# A nanobody against the dinitrogenase iron-molybdenum cofactor protein

Target, the dinitrogenase iron-molybdenum cofactor protein: MVRIAFASEESRGLDSRVSSHFGRCRYYIFVDVEDGEVKKVEVKENPYFDSHIPGAVPQFIAGEGADVIIAGSMGPRAVDWFMRLGVKPVVGVTGRIRDILNDYLSGRLEVTEPRGYRRRPEGFWY

Starting nanobody, numbered sequentially along its chain: QVQLVESGGGLVQAGGSLRLSCAASGSIIRTYGLGWYRQAPGKERELVAAISKKGNTPYADSVKGRFTISRDNAKNTVYLQMNSLKPEDTAVYYCNFFVESPGPRRPITDLYWGKGTPVTVSS

Every structure and effect on binding described here is computed, not measured.

## CDR3 and CDR2 contacts

Binder Phe98 rests against target Phe60 and Gly63. How does Phe98Gln affect the favourability of binding?

Prediction: It goes up, and this candidate becomes the running best. Gln98 keeps the Gly63 contact and hydrogen-bonds to target Glu64. A flexible polar side chain may suit this partly polar spot.

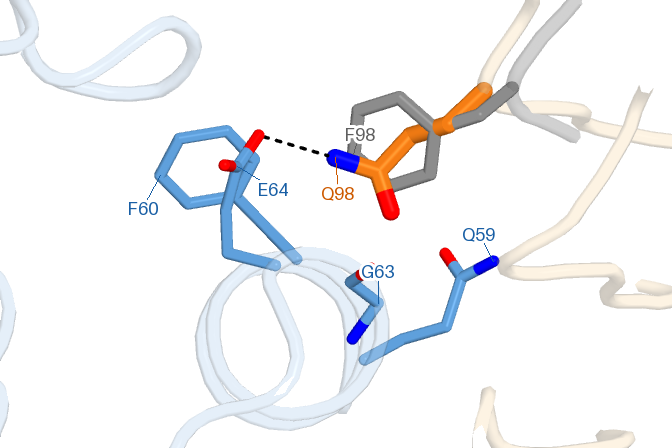
Phe98Gln, with the old side chain in gray, the new in orange, and target Gln59, Phe60, Gly63 and Glu64 in blue. In every panel, a dashed line is a polar contact in that particular model; the text follows the consensus of the predictions, so the two can differ.

Binder Asn96 hydrogen-bonds to target Gln59. Is Asn96Tyr a favourable change?

Prediction: No, it is very unfavourable. The binder cannot be placed reliably, perhaps because the ring needs more room than the small amide.

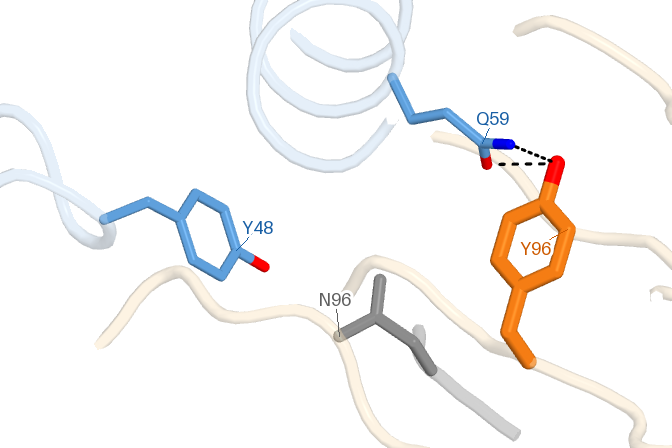
Asn96Tyr beside target Tyr48 and Gln59.

Binder Asn56 touches target Leu85. Does Asn56Asp reduce affinity?

Prediction: Yes, sharply. No dependable binding mode emerges. The size hardly changes, so the likely cost is a negative charge beside a hydrophobic residue.

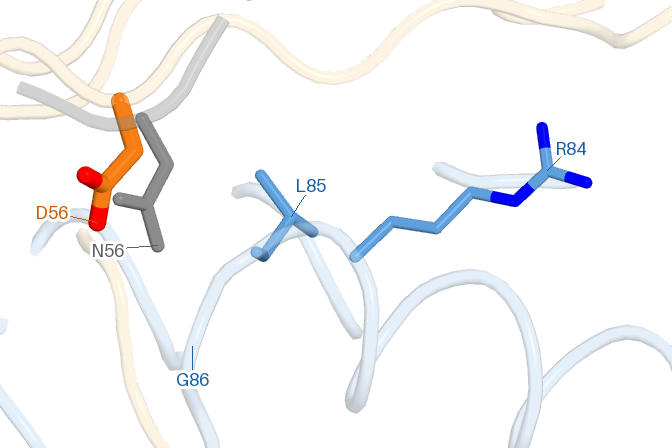
Asn56Asp laid onto the earlier pose, near target Arg84, Leu85 and Gly86.

## The CDR3 loop

Binder Gln98 contacts target Gly63 and Glu64. What does Gln98His do to binding?

Prediction: It is about the same, and Gln98 stays. Histidine trades those contacts for one with target Phe60, suggesting that the Glu64 hydrogen bond is dispensable.

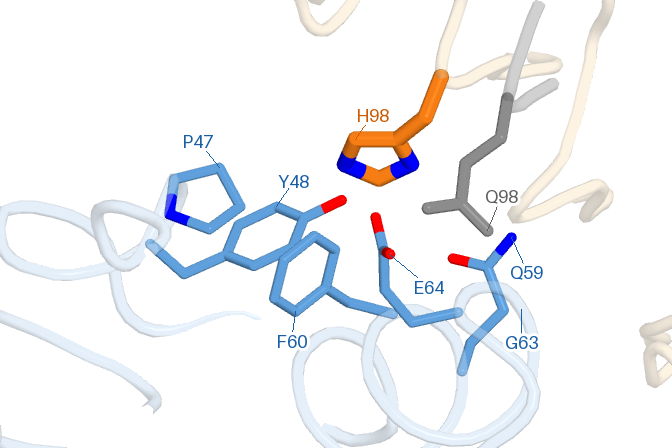
Gln98His with target Gln59, Phe60, Gly63 and Glu64.

Binder Pro107 has no lasting contact with the target. Could you say whether Pro107Ser is favourable?

Prediction: Yes, and it joins Phe98Gln in the running best. Serine makes no lasting contact either. Elsewhere, binder Lys54 gains a hydrogen bond to the backbone of target Gly86, while binder Tyr32 and Lys53 ease away from target Gly63 and Gly65, respectively. The benefit is probably indirect, perhaps through loop shape.

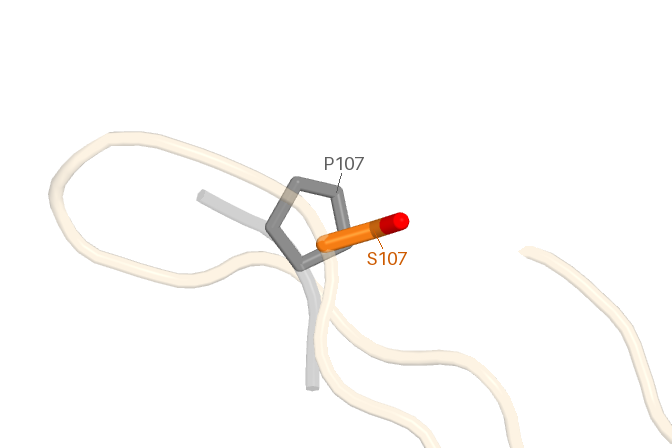
Pro107Ser, with no target residue close enough to draw.

Binder Asn96 still bonds to target Gln59. With Ser107 in place, does Asn96Tyr reduce affinity?

Prediction: Yes, greatly. The complex is again uncertain, so the loop substitution apparently does nothing to accommodate tyrosine.

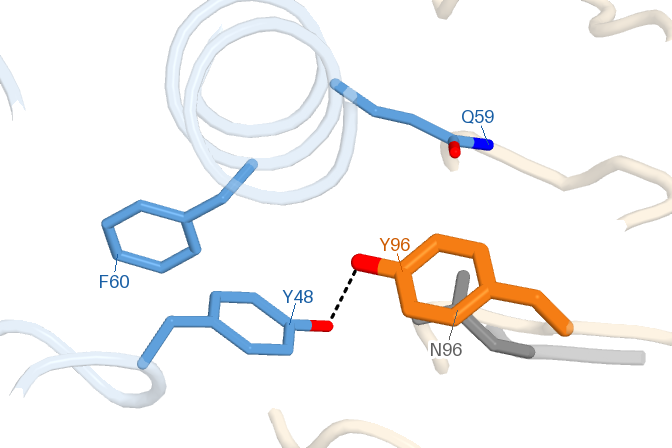
Asn96Tyr beside target Tyr48, Gln59 and Phe60.

## Backbone hydrogen bonds

The backbone of binder Tyr59 hydrogen-bonds to target Arg84. How does Tyr59Trp affect binding strength?

Prediction: It goes down, and Tyr59 stays. The backbone bond survives, so the contacts do not explain the loss.

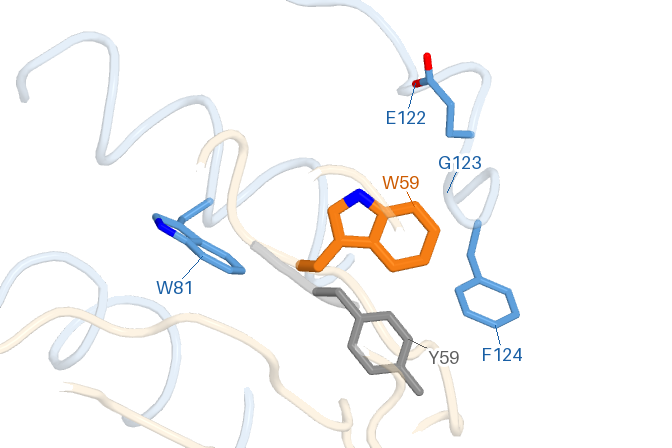
Tyr59Trp with target Trp81, Glu122, Gly123 and Phe124.

In the running best, binder Gln98 now bonds to the backbone of target Phe60 and touches target Gly63. Is Gln98Asn favourable?

Prediction: No, it is unfavourable. Asn98 keeps both contacts, lies against Phe60 and adds a hydrogen bond to target Gln59, but binder Asn96 loses its own bond to that residue. Binder Lys54 and Leu111 also lose contacts, while Lys53 and Asn56 gain some. The shorter amide may compete with Asn96 and shift the binder.

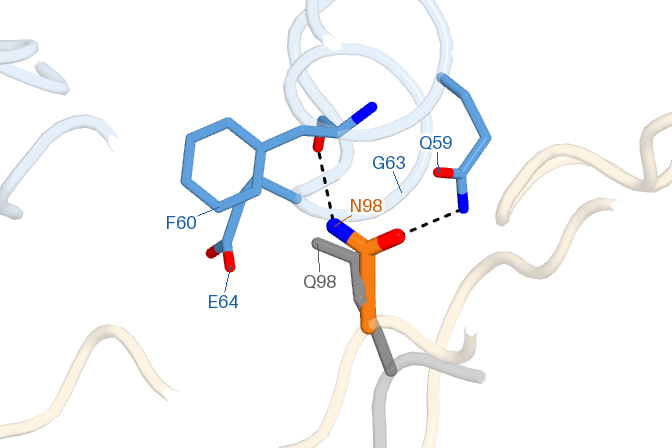
Gln98Asn among target Gln59, Phe60, Gly63 and Glu64.

## CDR2 and binder position 96

Binder Pro58 nestles against target Trp81, Arg84 and Leu85. Does Pro58Met reduce affinity?

Prediction: Yes, by a wide margin. No trustworthy pose results. Methionine is hydrophobic, but its long, flexible chain probably cannot reproduce the fit of a compact ring.

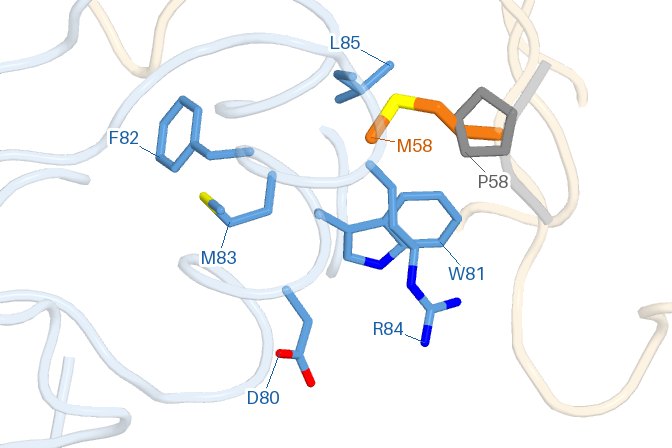
Pro58Met laid onto the earlier pose, near target Trp81, Arg84 and Leu85.

Binder Lys53 only grazes the target from Ala62 to Gly65. How does Lys53Asn affect the favourability of binding?

Prediction: It falls steeply. The binder's placement becomes uncertain, which such faint contacts do not explain. Lysine's positive charge may matter near target Glu64.

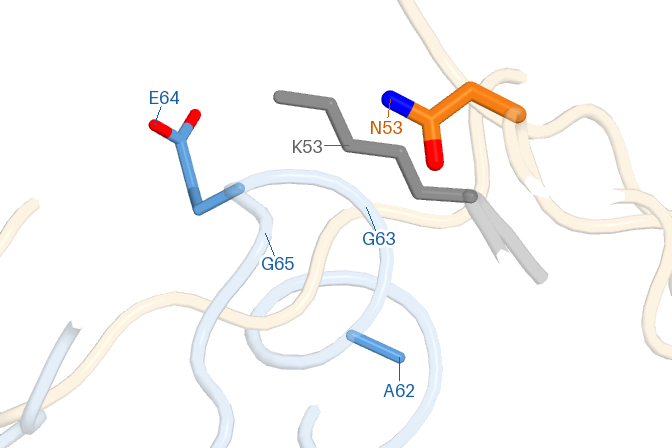
Lys53Asn laid onto the earlier pose, with target Ala62 through Gly65.

Binder Asn96 offers its amide to target Gln59. Would Asn96Phe be favourable?

Prediction: No, it is strongly unfavourable, with no reliable complex. Phenylalanine fares like tyrosine, which points to ring bulk or the lost amide rather than tyrosine's hydroxyl.

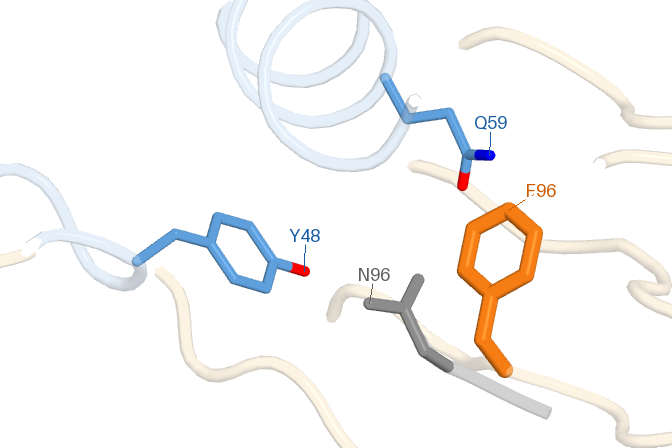
Asn96Phe beside target Tyr48 and Gln59.

Binder Pro58 still meets target Trp81, Arg84 and Leu85. Does Pro58Asn weaken binding?

Prediction: Yes, severely. The binding mode is unresolved. A polar amide is probably a poor partner for this largely nonpolar patch, and it lacks proline's backbone restraint.

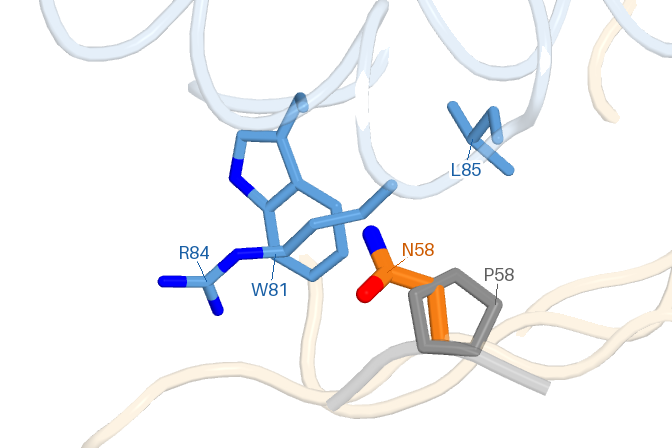
Pro58Asn laid onto the earlier pose, facing target Trp81, Arg84 and Leu85.

Binder Ser52 touches target Leu85. What happens to binding strength with Ser52Pro?

Prediction: It drops a long way. Proline keeps that contact, but binder Lys54 loses its bond to the backbone of target Gly86. Proline may bend CDR2 out of its preferred shape.

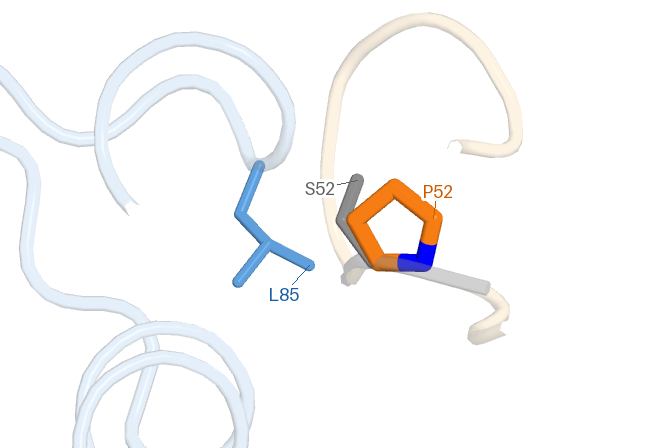
Ser52Pro next to target Leu85.

## Around target Gly63 and Trp81

Binder Gln98 meets target Gly63 and the backbone of target Phe60. Is Gln98Tyr a favourable change?

Prediction: No, it is far less favourable. Tyrosine touches target Phe60, Gly63 and Glu64 and hydrogen-bonds to the last. However, the Phe60 backbone bond disappears, and binder Leu111 leaves target Pro47. The large ring may disturb the surrounding fit.

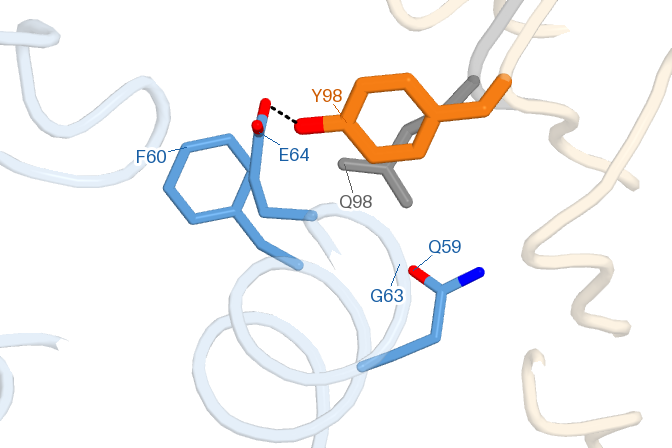
Gln98Tyr among target Gln59, Phe60, Gly63 and Glu64.

Binder Pro58 sits against target Trp81, Arg84 and Leu85. Does Pro58Val reduce affinity?

Prediction: Yes, though less than methionine or asparagine. Valine keeps these partners, and binder Lys53 and Asn56 gain contacts. Yet binder Lys54 and Tyr59 lose their hydrogen bonds to target Gly86 and Arg84, and binder Ala60 leaves Trp81. Proline's rigidity probably helps position its neighbours.

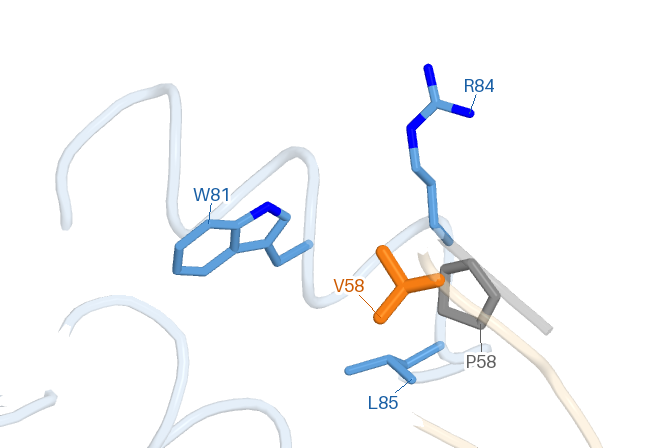
Pro58Val facing target Trp81, Arg84 and Leu85.

Binder Tyr32, in CDR1, just brushes target Gly63. How does Tyr32Asn affect the favourability of binding?

Prediction: It goes up, making this candidate the running best. Asn32 settles against Gly63, and binder Glu46 gains contact with target Pro54. The smaller side chain may allow a closer approach.

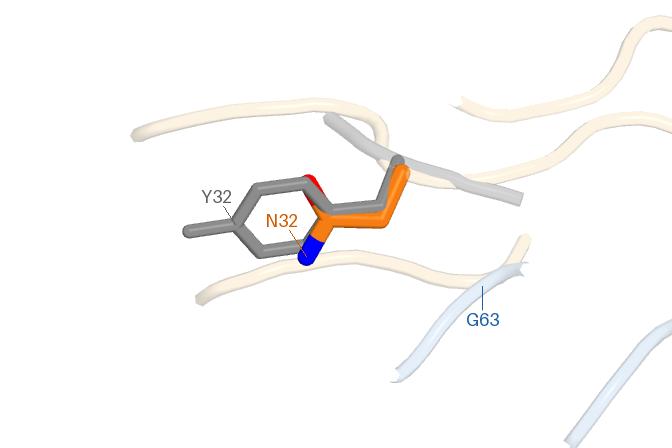
Tyr32Asn next to target Gly63.

## The whole interface

The best design overall is Tyr32Asn + Phe98Gln + Pro107Ser. It is predicted to bind far better than the start, with a confidently modelled interface.

Final sequence: QVQLVESGGGLVQAGGSLRLSCAASGSIIRTNGLGWYRQAPGKERELVAAISKKGNTPYADSVKGRFTISRDNAKNTVYLQMNSLKPEDTAVYYCNFQVESPGPRRSITDLYWGKGTPVTVSS

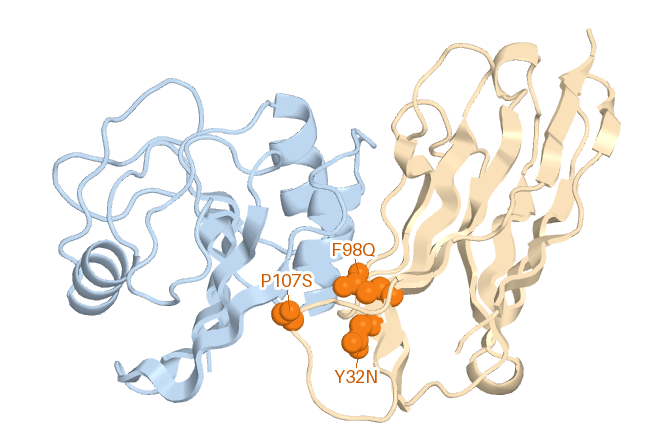
The final complex, with the target in pale blue, the binder in pale orange and the substituted side chains as orange spheres.

In the model, the framework carries much of the interface, although no candidate tests it. Binder Tyr37 touches target Ile53 and Ala56 and bonds to Gln59. Binder Leu47 pairs its backbone with that of target Pro54, and binder Trp113 meets target Tyr48. Salt bridges join binder Asp61 to target Arg84 and, in CDR2, binder Lys54 to target Asp67.

The predictions favour modest polar side chains along the target surface from Gln59 to Glu64: asparagine at binder positions 32 and 96, and glutamine at 98, where histidine does about as well. They favour a rigid proline at binder position 58, against target Trp81, Arg84 and Leu85, with binder Ser52, Lys53, Asn56 and Tyr59 retained. Away from the contact surface, they prefer serine to proline at binder position 107.

On the binder, they argue against large aromatic rings at 96 and 98, a shortened amide at 98, a negative charge at 56 and proline at 52. New contacts bring no predicted gain in the candidates that also break the hydrogen bond from binder Lys54 to target Gly86.